# Shaping a nanobody against a Streptomyces DUF3168 protein

Target, a DUF3168 domain-containing protein from Streptomyces: MSRITDAMEHLADRIRAGVDRPVTTDPRNVVAPCVLVPPPMLTPGGVACGGHKYRWRILVVGTPGARAELDPLGRLLDDVLEVLEDEGPGWTLAELVAFEPYDAGATEPSMAYQVEIEEYAP

Starting nanobody: QVQLQESGGGLVQAGGSLRLSCAASGSIIDADQVGWYRQAPGKEREFVAAILSGGPRVYADSVKGRFTISRDNAKNTVYLQMNSLKPEDTAVYYCAVSFLGSRYADYWGQGTQVTVSS

Computed backbone of the complex, before any changes:
Amino acid sequence: MSRITDAMEHLADRIRAGVDRPVTTDPRNVVAPCVLVPPPMLTPGGVACGGHKYRWRILVVGTPGARAELDPLGRLLDDVLEVLEDEGPGWTLAELVAFEPYDAGATEPSMAYQVEIEEYAP
Amino acid sequence: QVQLQESGGGLVQAGGSLRLSCAASGSIIDADQVGWYRQAPGKEREFVAAILSGGPRVYADSVKGRFTISRDNAKNTVYLQMNSLKPEDTAVYYCAVSFLGSRYADYWGQGTQVTVSS
């Protein structure tokens, strides 16, 4: 697997150990509520020679539909943030976003939190 | 290998619309993420919208319902349709594309200015 794919699975596995909802790296298989770990953005640089800075935007996706409530989403978010704080690599921003699934015509949009993470890797 | 060029920016009245285009010099059909970001003077660059691999779309809450991201793989172009524009949408808008595989690269455009007058 590529460096990026390994990193995605490693982050997903870490989060999966601390939450009671599915964690996926496959945006076509989002079954909300869940956590989605998309590919990161990379820039050169880091603490080691030849290192890289990873910028993640993971998604904590809430229940779709008109009766979706913020509090259950907030509790899932709290669990995710706690994992990132306790096990690493931390987080830099969590903001409410609108998530439109792959098959938007068949599935209603969800509230979600986009959690930004900056991580340095060799 | 991939160069991105934004176009479609300009001056528009509040309530108006603009359509931004991001033309790529190389194929982006296999891109894992394509997106739009913006930066207002004196502020940090902020997320606007993205299309993820597999098709889901994500929008900043501040643009939900007003902006639509799309792409045309045949034209190798990413679009941002911007409706109901507000003065706070004034910024330089940047297109970004990310790839996995043998290249780990983010490609960014030069940016296009959008100015919304009140």

The site includes a target strand (L96 to E100), loops around P27 and P38 to L42, and a helix bearing I4. The nanobody's CDR2 pairs with the strand, while CDR3 lies against target P39 and M41. Numbering is sequential along each chain, not an antibody scheme.

Every structure and outcome here is computed, and none rests on a binding measurement. Each variant changes the template, the best nanobody so far.

## CDR2, CDR3 and their target partners

Q: What does G54T/F99G do across CDR2 and CDR3?

A: It is predicted to impair binding greatly. Binder G54 only grazes target P27, R28 and Y102, and binder F99 grazes target I4. Such light contacts do not explain the loss, and the variant has no reliable pose.

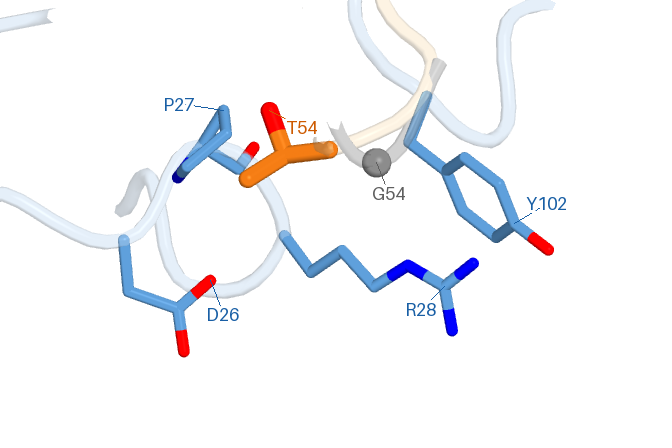
G54T is overlaid on the template pose, with the old residue gray, the new orange, and target P27, R28 and Y102 blue. These views use one predicted model apiece and draw its polar contacts as dashes; a bond that most other predictions lack is treated as absent in the text.

Q: How does V58Y/S98T fare in the same loops?

A: It is far inferior by the score. Binder V58 nestles against target L59 and V97, while S98 skims target M41. Tyrosine may be too large here, but the new placement is uncertain and neither change is isolated.

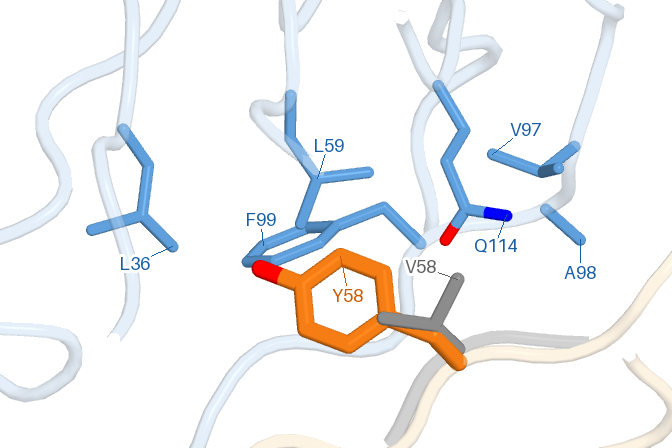
V58Y is overlaid on the template pose near target L59, V97 and F99.

Q: What follows from G54D/P56M in CDR2?

A: Predicted binding is sharply impaired, leaving no dependable pose. Binder P56 normally rests on target P27 and F99. Replacing both a flexible glycine and a rigid proline may reshape the loop.

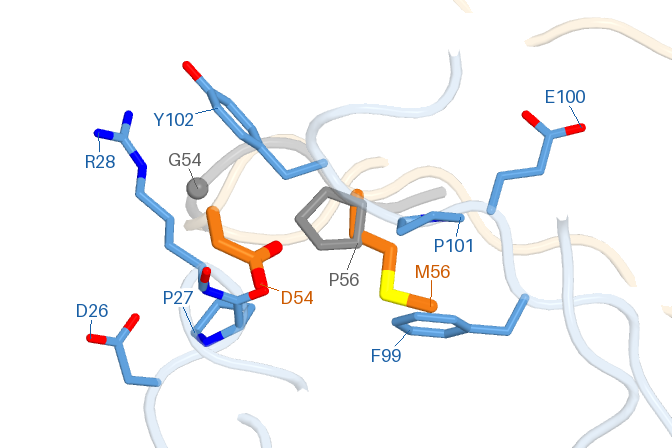
G54D/P56M is overlaid on the template pose near target P27, R28 and F99.

Q: What about reversing a CDR3 charge with D106R?

A: This is predicted to impair binding severely. Binder D106 touches target M41 and hydrogen-bonds to the L42 backbone. Arginine's contacts are unresolved, but it probably cannot replace the carboxylate as a hydrogen-bond acceptor.

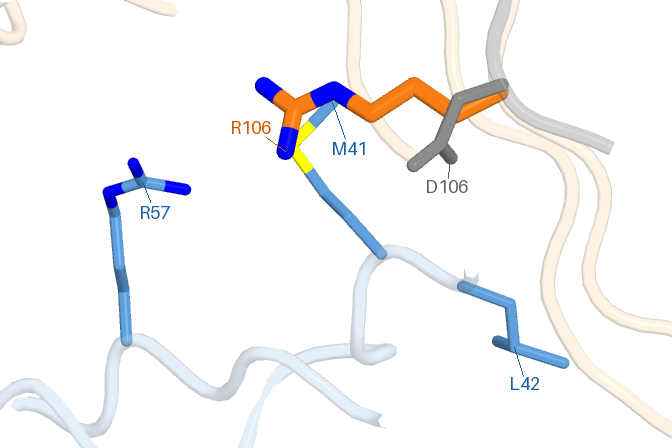
D106R is overlaid on the template pose near target M41, L42 and R57.

Q: How does P56F/Y59H in CDR2 compare?

A: It is inferior by the score, with an uncertain pose. Binder Y59 shares a backbone hydrogen bond with target A98 and leans on E100. Histidine could keep that bond, so altered packing or the lost proline may be responsible.

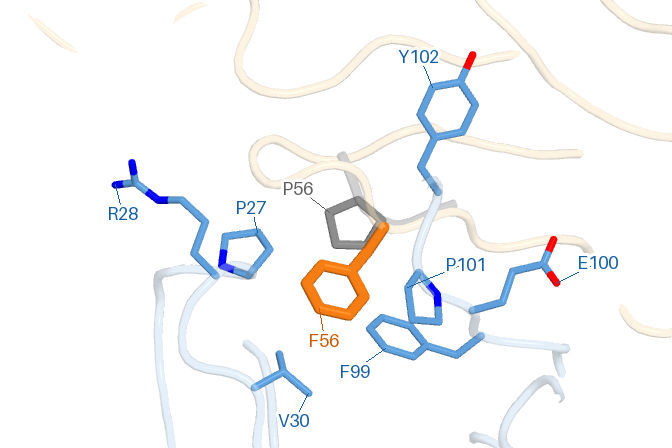
P56F is shown with target P27, F99 and Y102.

Q: What happens with R57Y/L100M, spanning CDR2 and CDR3?

A: The pair is far inferior by the score. Binder R57 holds target E100 through a backbone hydrogen bond and a salt bridge, and L100 meets target I4 and P39. No clear pose emerges, but losing the positive charge is a plausible cost.

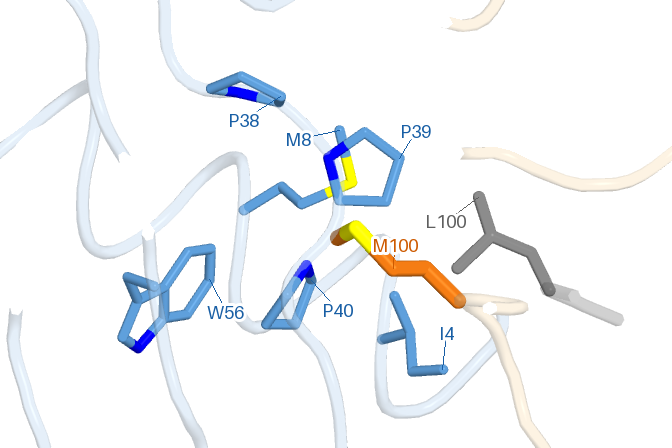
L100M is overlaid on the template pose near target I4, M8 and P39.

Q: What is the effect of G54S/Y59F in CDR2?

A: It is predicted to impair binding greatly, and its placement is doubtful. Phenylalanine retains the ring that lies against target E100, so the loop may need its glycine, although the missing hydroxyl could also matter.

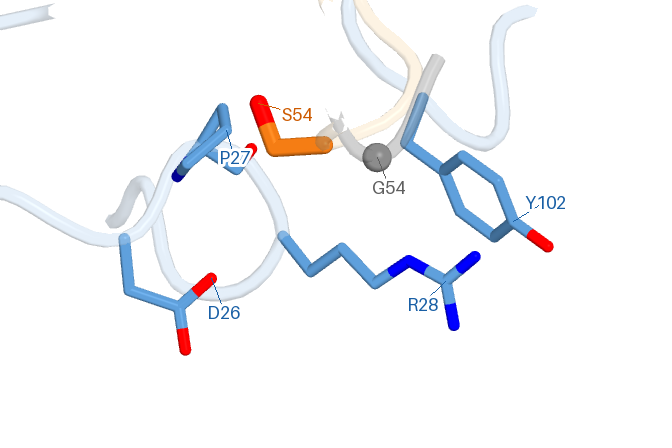
G54S is overlaid on the template pose near target P27, R28 and Y102.

Q: Where does G54T/D106E, in CDR2 and CDR3, stand?

A: By the score it is far inferior, and it lacks a trustworthy pose. Glutamate preserves the acidic group that binder D106 offers the target L42 backbone, so suspicion falls on replacing G54.

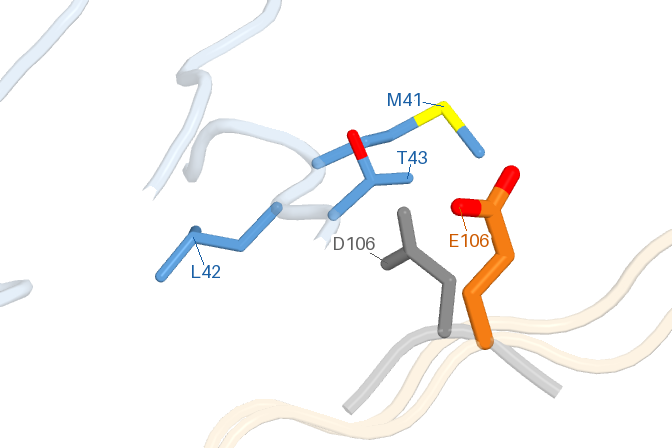
D106E is shown with target M41, L42 and T43.

Q: And G55L/D106F in those loops?

A: Predicted binding is heavily impaired. Binder G55 only brushes target Y102, while phenylalanine at 106 cannot supply a side-chain hydrogen bond to target L42. Either change could contribute, and the new contacts are unknown.

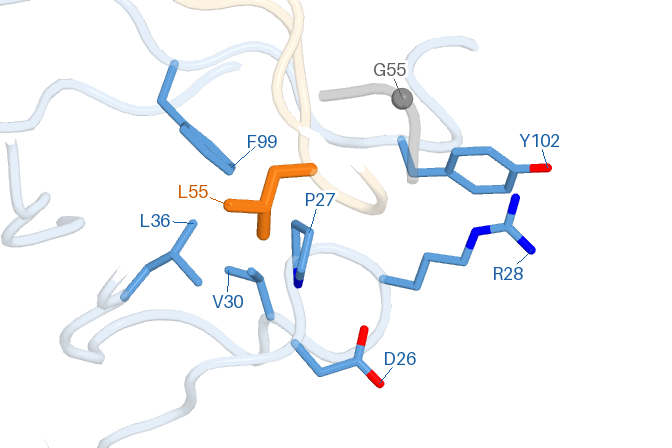
G55L is overlaid on the template pose near target P27, F99 and Y102.

Q: What does S53F/P56V do to CDR2?

A: The variant is far inferior by the score and cannot be placed reliably. Both original residues lie by target P27, with S53 making only faint contact. A bulky ring might crowd this spot.

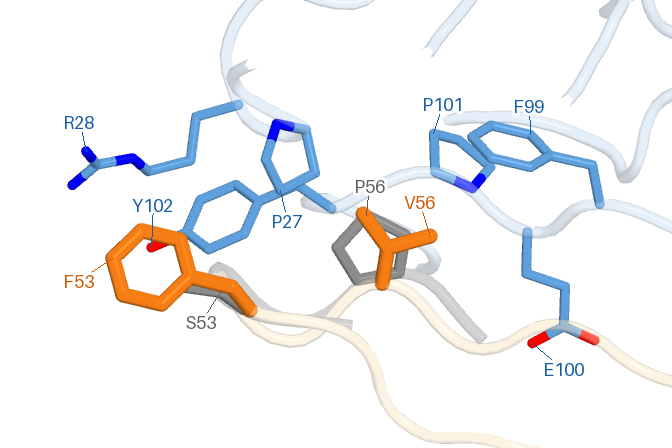
S53F/P56V is shown with target P27, R28 and F99.

Q: How does G55A/R57L in CDR2 turn out?

A: It is predicted to impair binding strongly, with no settled pose. Leucine cannot form the salt bridge to target E100, and alanine may restrict the turn beside target Y102.

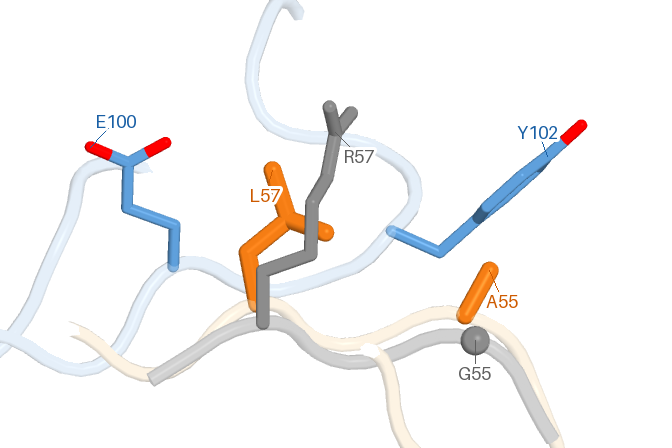
G55A/R57L is shown with target E100 and Y102.

## Around target P39 and M41

Q: What comes of I29A/L100V, in CDR1 and CDR3?

A: It is predicted to improve binding and becomes the template. Binder position 29 has no stable target contact before or after. V100 keeps target P39 but gives up I4, and binder W108 loses target M41. These contacts do not explain the gain, and neither change can be credited alone.

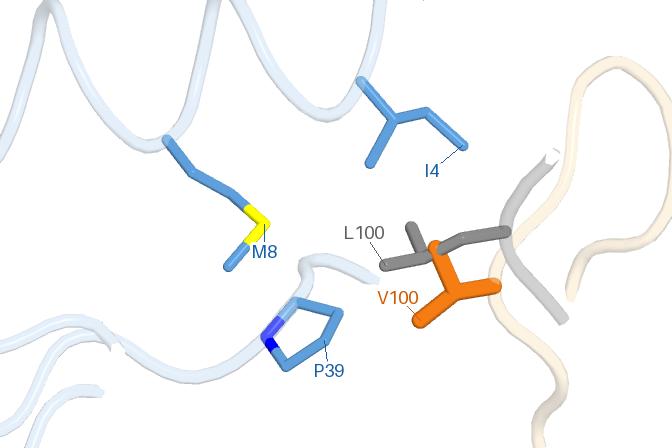
L100V is shown with target I4, M8 and P39.

Q: How does S98I/D106E in CDR3 compare?

A: It is superior by the score, and both changes carry forward. Binder I98 presses on target M41, which serine hardly reached, plausibly a better hydrophobic match. In the template, D106 contacts target M41 and forms a salt bridge with R55; E106 keeps M41 and instead hydrogen-bonds to the L42 backbone. Binder Y37 also gains target M41, while L52 and S53 gain target P27. Since glutamate is acceptable here, G54T looks the likelier problem in G54T/D106E.

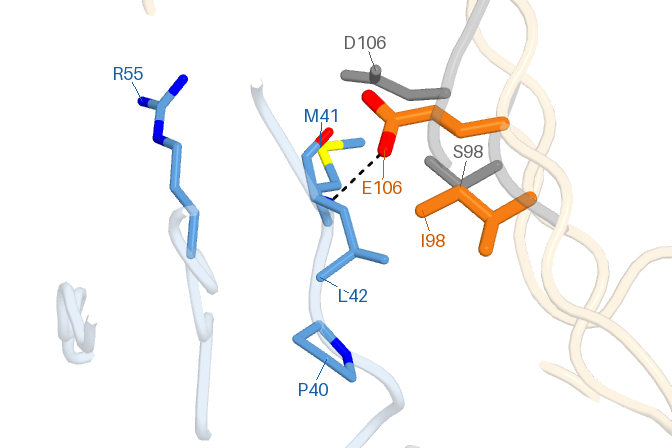
S98I/D106E is shown with target M41, L42 and R55.

## The target strand and surrounding loops

Q: What does R57Q/V58K do in CDR2?

A: It is predicted to impair binding drastically, leaving the pose unclear. Glutamine removes the charge paired with target E100. Lysine puts a charge where valine meets target L59, V97 and F99, probably a poor fit for that nonpolar patch.

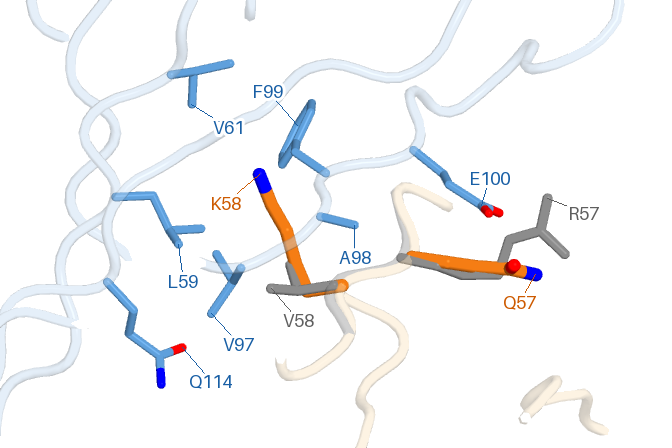
R57Q/V58K is overlaid on the template pose near target L59, V97, F99 and E100.

Q: How does P56V in CDR2 fare alone?

A: It is inferior by the score. Valine keeps target P27 and F99 but loses P101. Binder S53 also leaves target P27, and V58 leaves target F99, suggesting that proline positions its neighbors.

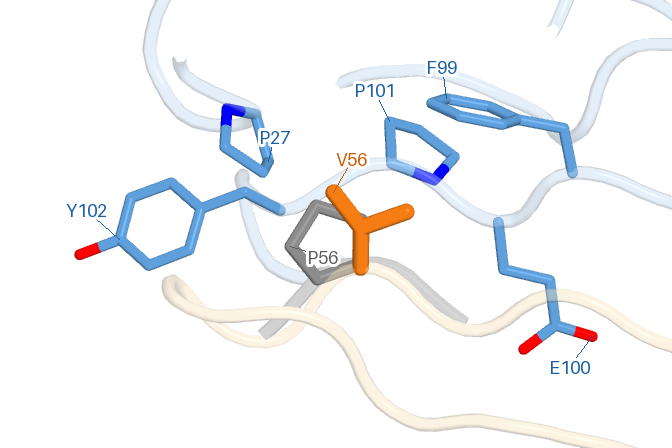
P56V is shown with target P27, F99 and P101.

Q: What about G101S in CDR3?

A: Predicted binding is essentially unchanged, and the template keeps glycine. G101 just reaches target S2, whereas serine makes no lasting contact. Binder Y37 loses target M41 without evident cost.

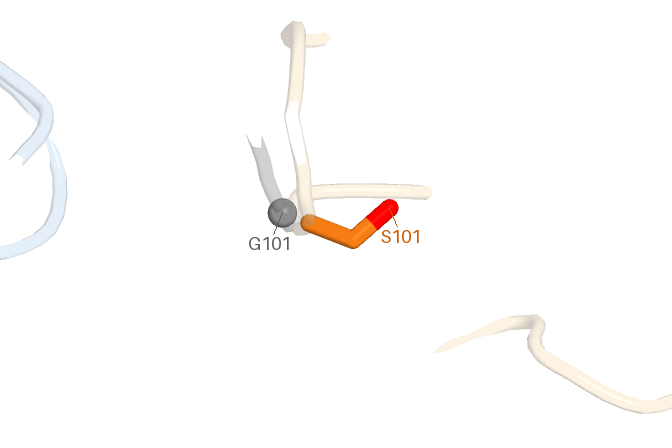
G101S is shown with no target residue near enough to draw.

Q: What is the effect of L52F in CDR2?

A: This change is predicted to improve binding and joins the template. Leucine contacts only target P27, whereas phenylalanine spans P27, L36, P38 and L59. The larger ring seems to fill a hydrophobic hollow. Elsewhere, binder I98 gains target P39 and S53 loses target P27.

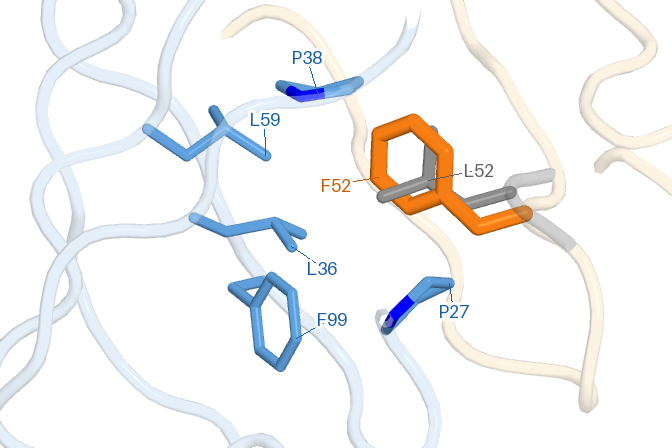
L52F is shown with target P27, L36, P38 and L59.

Q: Where does P56R in CDR2 stand?

A: It is far inferior by the score, with no credible pose. Binder P56 now sits against target F99 and Y102. A long, charged side chain may preserve neither that packing nor the loop's shape.

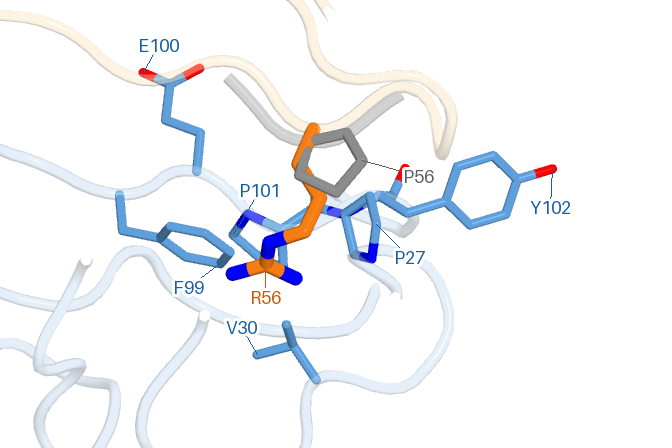
P56R is overlaid on the template pose near target P27, F99 and Y102.

Q: What follows from Q33N in CDR1?

A: It is predicted to impair binding greatly. Binder Q33 lightly touches target P38 and P39, and the shorter asparagine has no persistent contact. So small a difference does not account for the size of the loss.

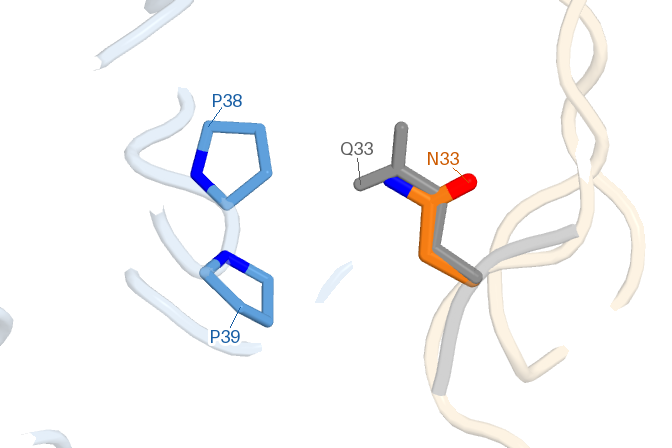
Q33N is shown with target P38 and P39.

## The whole interface

The best design carries I29A/L52F/S98I/L100V/D106E. It is far superior to the start by the score, and its interface is predicted with moderate confidence.

Final sequence: QVQLQESGGGLVQAGGSLRLSCAASGSIADADQVGWYRQAPGKEREFVAAIFSGGPRVYADSVKGRFTISRDNAKNTVYLQMNSLKPEDTAVYYCAVIFVGSRYAEYWGQGTQVTVSS

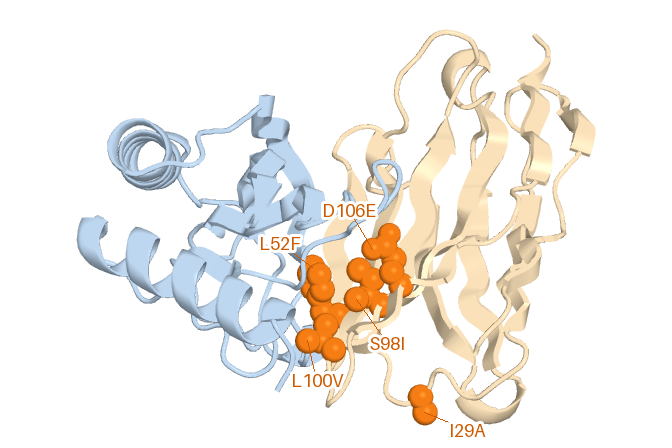
The final complex shows the target in pale blue and the binder in pale orange, with changed side chains as orange spheres.

In CDR2, the predictions favor backbone pairing of binder R57 and Y59 with target E100 and A98. They favor aromatic F52 against target P27, L36, P38 and L59, compact nonpolar V58 beside it, and proline at 56. Arginine at 57 appears worth keeping, although its salt bridge is absent from the final model and it is never changed alone.

In CDR3, the favored design sets hydrophobic I98 and V100 against target P39 and an acidic residue at 106 by the target L42 backbone. Binder Y104 contacts target I4 and L42 and hydrogen-bonds to the P40 backbone, while binder Y37, I98, E106 and W108 surround target M41.

The predictions argue against replacing binder P56, shortening Q33 or placing arginine at 106. On the weaker evidence of paired changes, they also discourage side chains at G54 and G55, and bulk or charge at position 58.